The starting design was a 78-residue minibinder that lay with its β-strands against the target, a DUF1491 family protein from uncultured Roseobacter sp.

Target: MARLTARFWIDAYLARLRTQDIPAFIVTHGDDTAGSVLVKVNQLDGQATVYQRSYNLLDDKQSWAILEQGDEVQVDASIARQRGFDPDIWVVEVEDRQGRHLLDQPGMA

Starting design: MSISVLASRKKGNKYSLNLEVDGEMEWYQVAIEDGRLTELSSREDYNPEIARFIVDYLRENYGADSGSDYRQLRFRRQ

Backbone model:
């Protein structure tokens, strides 16, 4: 099965979130084809978490791992550092009071 | 042209919008300076029909008072 472009993956992810009435926004538009993706989950109470893909070289599996968690200002600073290192990076912000993000569903890695 | 709003928000000095334009998702931001809308930005090419739609939407749904015509917004392609 061919690997999805970054833009196609993000469109599918946003559509999935819409089915659960979870709003999400593109904060940073990265490279359409091969851009890495950061997902910020904003719990709307001053707390946030940002996820990045993590590869396990031993079993060749991809998963979403926490890059930073805490106050939104702290999380935003971490995201800004990543954008400074990688100008092709996408940032998607998901808003949910319960912290739902759906990244742990099958096929989302 | 068919335009609908999938999601929108106001955060800081920006409005962010996810639109569906003729069945495709597009993302837009509108900057606010001194209580006025000043700049529309997107990865898409400028389209005055979409710009007008966005300004009207923000006025109706957020009470945004641009004080200016959508044609006076700066446009920045990201």
């Amino acid at each position: 099965m061919a690997r999805l472009t970054a833009r196609f993956w993000i469109d599918a992810y946003l559509a999935r979130l819409r089915t659960q009435d979870i709003p999400a926004f593109i904060v940073t538009h990265g490279d359409d084809t091969a851009g890495s993706v950061l997902v910020k989950v904003n719990q709307l109470d001053g707390q946030a978490t940002v996820y990045q893909r993590s590869y396990n070289l031993l079993d060749d599996k991809q998963s979403w791992a926490i890059l930073e968690q805490g106050d939104e200002v702290q999380v935003d600073a971490s995201i800004a550092r990543q954008r400074g290192f990688d100008p092709d990076i996408w940032v998607v912000e998901v808003e949910d009071r319960q912290g739902r993000h759906l990244l742990d569903q099958p096929g989302m890695a | 042209m068919s335009i609908s709003v999938l999601a929108s928000r106001k955060k800081g000095n920006k409005y962010s919008l996810n639109l569906e334009v003729d069945g495709e998702m597009e993302w837009y931001q509108v900057a606010i300076e001194d209580g006025r809308l000043t700049e529309l930005s997107s990865r898409e090419d400028y389209n005055p029909e979409i710009a007008r739609f966005i300004v009207d939407y923000l006025r109706e749904n957020y009470g945004a008072d641009s004080g200016s015509d959508y044609r006076q917004l700066r446009f920045r392609r990201q």

On the binder's first strand, L6 touched target R18, A7 and R9 rested on target F25, and R9 and K11 formed salt bridges with target E93/E95 and E72/E93, respectively. Third-strand M25 and W27 covered a target helix around L14. In a binder loop, R43 met target H29 and E44 paired with target R7.

All structures and binding effects here were computed, not measured. Each variant carried binder mutations made on the template, the best design at the time.

Following L6F, R9W, M25I and R43Q, the complex was predicted to be less stable. No reliable pose emerged. Tryptophan could not replace binder R9's charge pairing with target E93 and E95, a possible contributor.

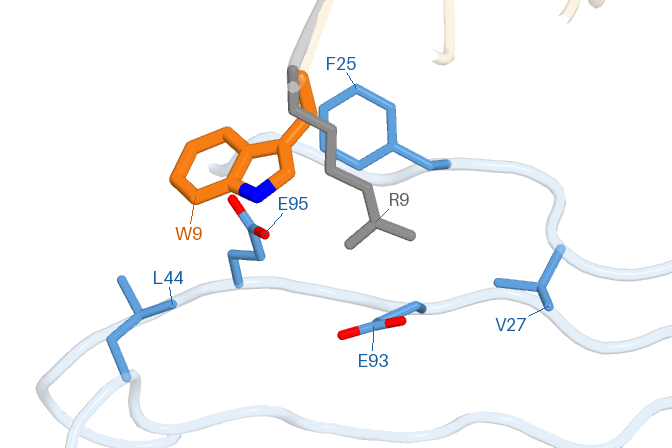
R9W laid over the template's pose near target F25, E93 and E95, with the old side chain gray, the new one orange and target residues blue. Throughout, dashed lines are the polar contacts of just the one model drawn; the discussion ignores those that don't recur across predictions.

Applied together, R9Q, S16P, N18S and R43H were predicted to be highly detrimental to binding. The binder's placement became uncertain. Besides losing R9's charge, it gained a proline in its second strand, where the missing backbone NH could have disrupted the sheet.

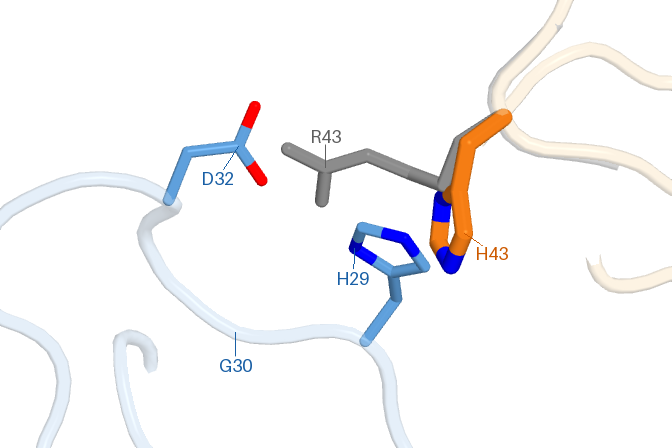
R43H laid over the template's pose near target H29, G30 and D32.

L6M, A7R, R9I and R43Q sharply lowered predicted affinity. This variant also lacked a dependable pose. Binder R9 lost its charge, and a long arginine replaced the small A7 against target F25, perhaps crowding it.

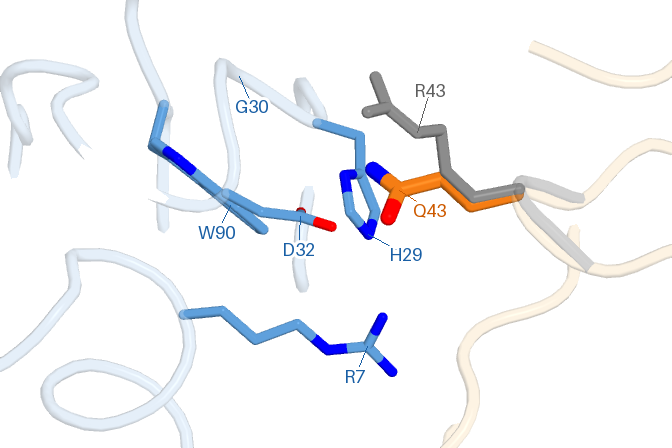
R43Q laid over the template's pose near target R7, H29 and D32.

Variant L6W, M25Q, W27A and R43M showed a large loss in predicted affinity. Its position was unresolved. Binder M25 and W27 had covered target L14, and a polar glutamine and a small alanine probably offered that greasy side chain too little.

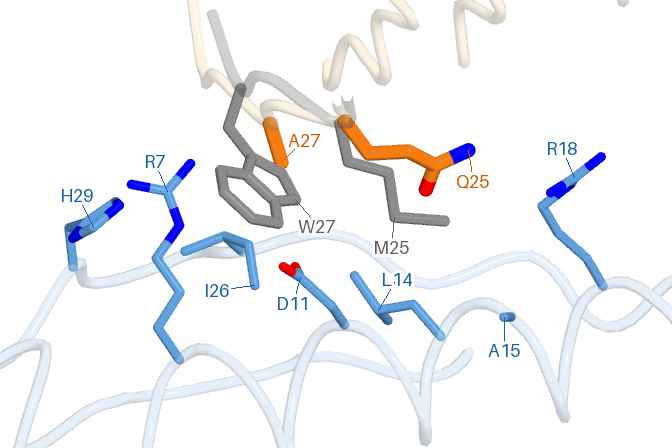
M25Q and W27A laid over the template's pose near target D11, L14 and I26.

Following W27Y and D34N, the modelled complex was much more stable, and this variant became the template. Binder Y27 kept tryptophan's contacts with target L14 and I26, reached target R7 and hydrogen-bonded to target D11. Binder S16 and N18 settled on target F25, while binder M25 shifted from target L14 and A15 to D11. Binder loop position 34 made no lasting contact before or after, so the tyrosine seemed the likelier cause, though it was not tested alone.

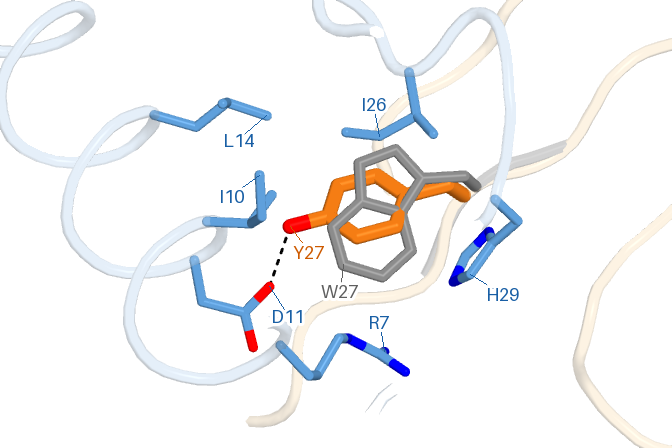
W27Y near target R7, D11, L14 and I26.

Applied to this template, L6I, S8M, R43M and E44K were predicted to be very harmful to binding. Binder M43 lay against target R7, I26, H29 and W90 but lacked arginine's hydrogen bonds to the backbone of target H29 and G30. The charge reversal at binder 44 removed the salt bridge to target R7, and binder Y27 lost its bond to target D11. The added packing apparently could not repay these polar losses.

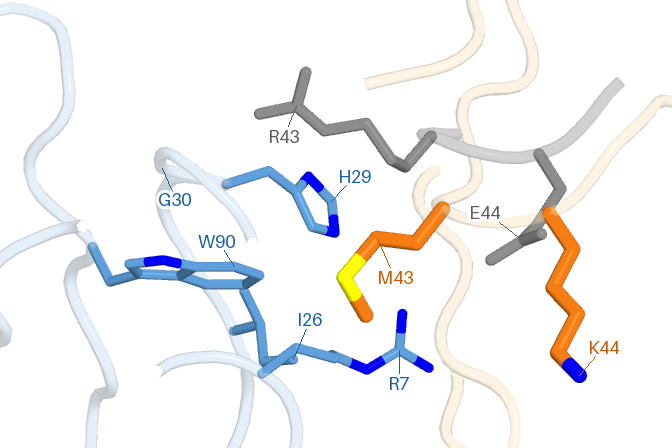
R43M and E44K near target R7, H29, G30 and W90.

L6Y, K11G, Y27I and Q29R greatly reduced predicted affinity. No trustworthy pose remained. The mutations removed binder K11's charge, Y27's ring and hydroxyl, and the Q29 amide that had bonded to the backbone of target I26, any of which might have mattered.

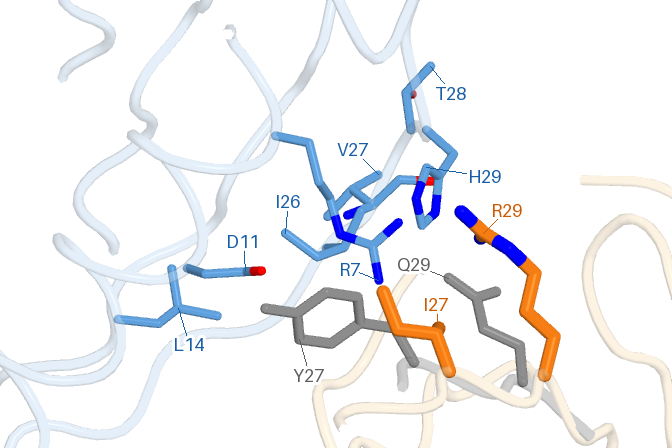
Y27I and Q29R laid over the template's pose near target D11, L14 and I26.

Variant N18F and E44D showed a steep drop in predicted affinity. Its docking was uncertain. Phenylalanine could not copy binder N18's hydrogen bond to the backbone of target A24, and aspartate at binder 44 may have been too short to reach target R7.

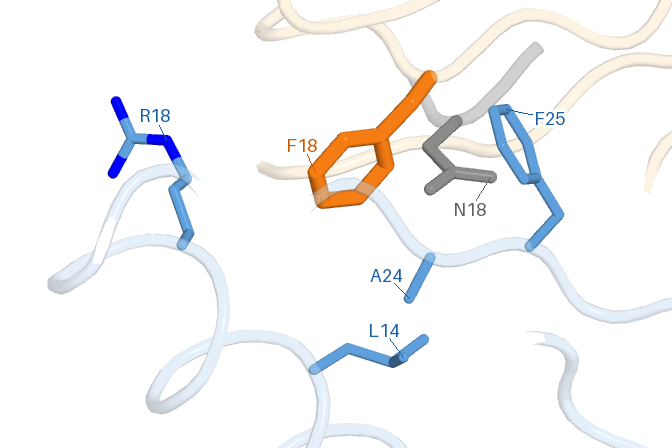
N18F near target R18, A24 and F25.

Following M25F alone, the complex was predicted to be far more stable, and the mutation entered the template. The binder's methionine had touched target D11 and made a backbone hydrogen bond to target R7. The phenylalanine instead lay against target R18, plausibly a good match of aromatic ring and arginine. Binder R43 gained a salt bridge to target D11, while binder Y27 lost its hydrogen bond there.

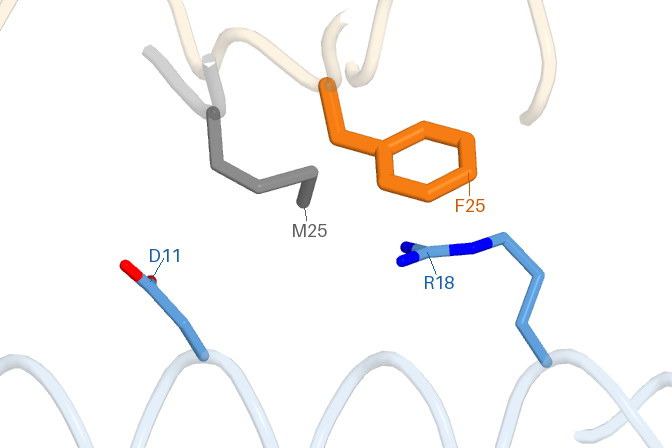
M25F near target D11 and R18.

Together, L6K, R9L, E44V and Q78M were predicted to be strongly unfavorable for binding. The binder adopted a different pose. Its L9 touched target P23 and F25 without arginine's salt bridges, and the other new side chains found no stable partners, where binder Q78 had touched target H29. Lost charge pairing may have let the binder slip.

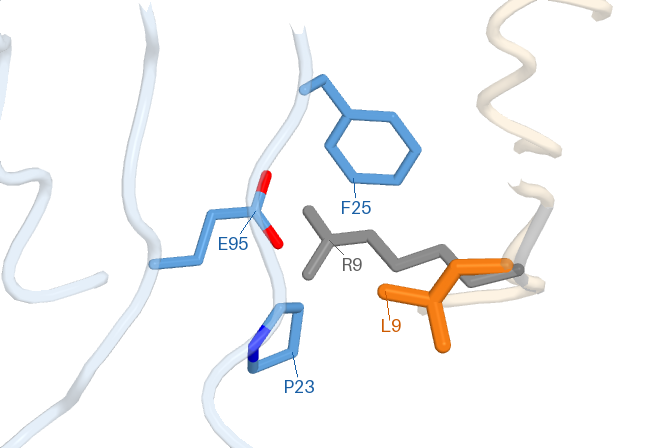
R9L near target P23, F25 and E95, with the old binder laid onto the new pose.

A7Y, R9I, R43E and Q78N cut predicted affinity severely. The binder could not be placed with confidence. It again lost R9, and its R43, which had paired with target D11, became an acid likely to repel that residue.

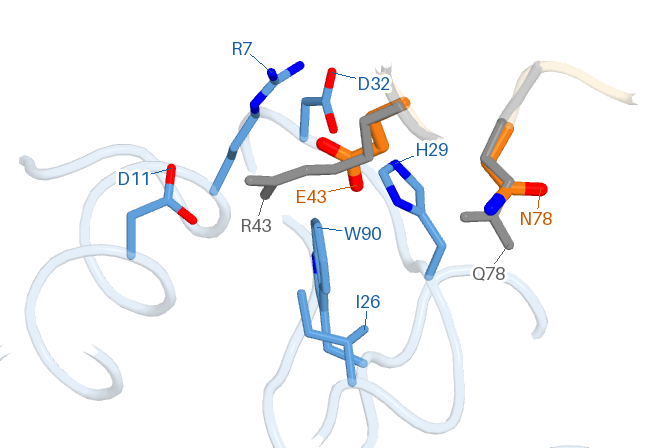
R43E and Q78N laid over the template's pose near target D11, H29 and D32.

Variant R9I, S16D, F25L and R43E showed a major loss in predicted affinity. No convincing pose was found. The binder gave up its ring against target R18 and became considerably more negative, probably a poor match for the target's acidic residues.

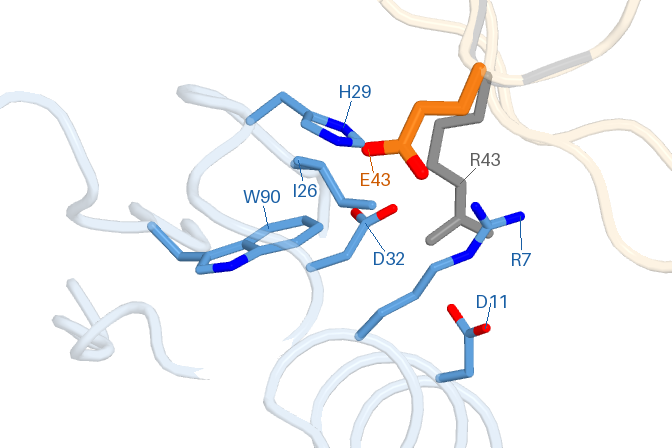
R43E laid over the template's pose near target R7, D11 and D32.

Following S16H, the modelled complex was about equally stable, and the template was kept. Histidine on the binder's second strand rested on target F25 as serine had, suggesting that there was room for a ring but little to gain from it.

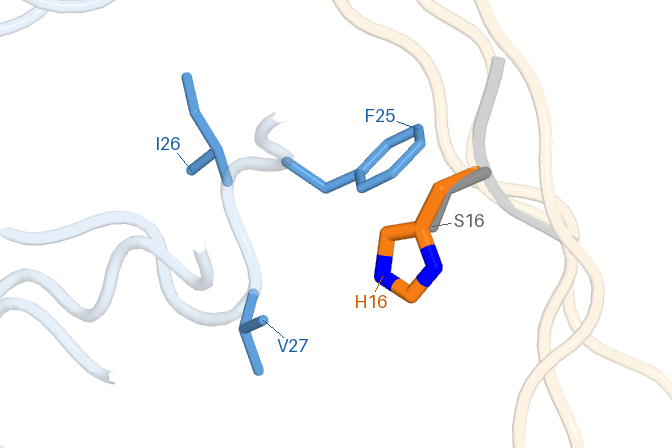
S16H near target F25, I26 and V27.

As a set, A7S, K11R, N18H and R43Y were predicted to be very damaging to binding. The pose was unreliable. Binder 11 stayed positive, but the N18 amide that had bonded to target A24 and the R43 charge that had paired with target D11 were gone. No single cause could be separated out.

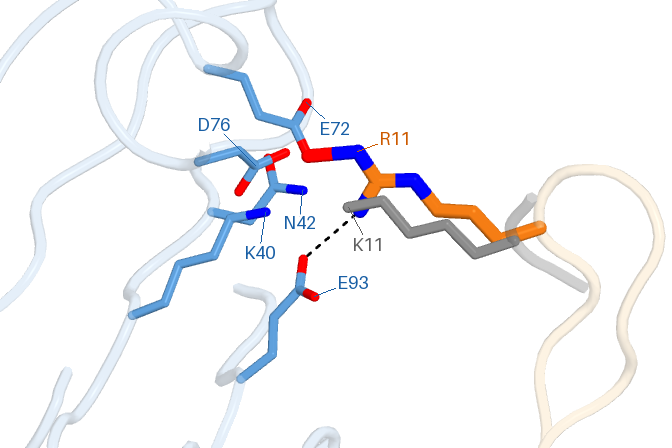
K11R near target K40, E72 and E93.

S16H, F25M, E26Q and Q72S raised predicted affinity, giving a new template. The restored binder M25 regained its contacts with target R7 and D11, binder Y27 again hydrogen-bonded to target D11, and binder L6 met target R18. Binder R43 lost its bridge to target D11 but also its closeness to the like-charged target R7. Binder Q26 only grazed target R7, and S72 had no lasting contact. Since M25F had helped and S16H had been neutral alone, the contacts did not readily explain the gain.

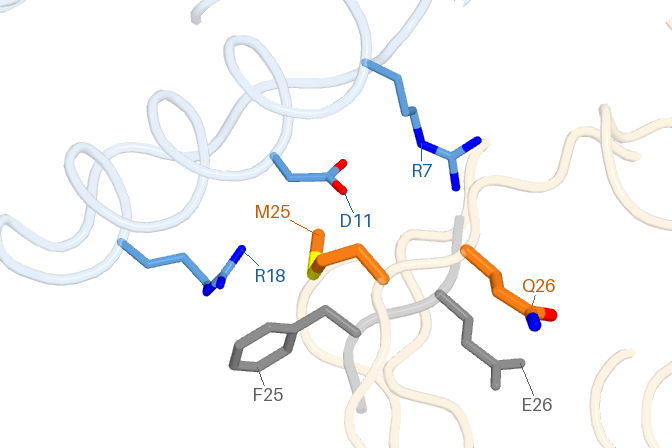
F25M and E26Q near target R7, D11 and R18.

Variant A7L showed a large loss in predicted affinity, so the template stayed. The leucine touched target P23 as well as F25, and binder K11 and H16 gained contacts. However, binder R9 lost its salt bridge to target E93 and binder N18 left target F25, suggesting that the extra bulk displaced its neighbors.

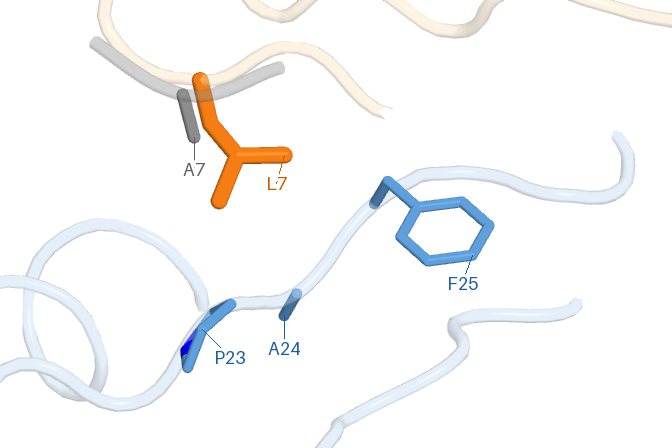
A7L near target P23, A24 and F25.

The best design carried S16H, E26Q, W27Y, D34N and Q72S. It had a confidently modelled interface and was predicted to bind far better than the start.

Final design: MSISVLASRKKGNKYHLNLEVDGEMQYYQVAIENGRLTELSSREDYNPEIARFIVDYLRENYGADSGSDYRSLRFRRQ

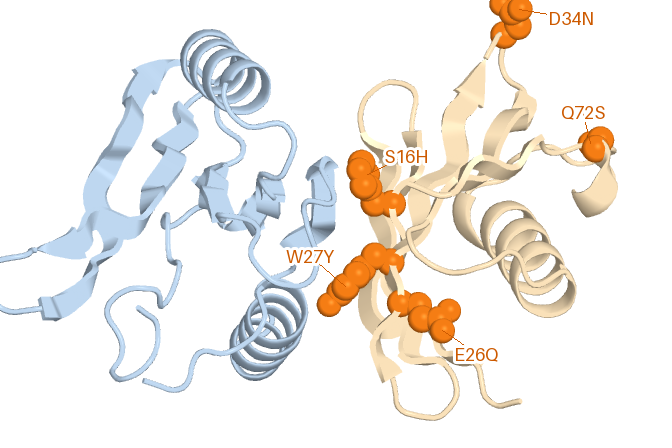
The whole final complex, with the target pale blue, the binder pale orange and side chains that differ from the start as orange spheres.

The predictions favored a binder that surrounded target F25 with a small A7, R9, N18 and either serine or histidine at 16. On the target helix, they favored binder Y27 against L14 and within reach of D11, with methionine or phenylalanine at binder 25 depending on the other mutations.

Polar contacts framed this core. Binder R9 and K11 supplied positive charge for target E72, E93 and E95, and binder E44 a negative charge for target R7. The amides of binder N18 and Q29 bonded to the target backbone at A24, I26 and V27, while binder R43 held the target's H29–D32 loop. The clearest thing to avoid was leucine's extra bulk at binder 7. The predictions also disfavored every variant that replaced binder R9, K11, N18, Q29, R43 or E44, although those residues were only ever changed alongside others.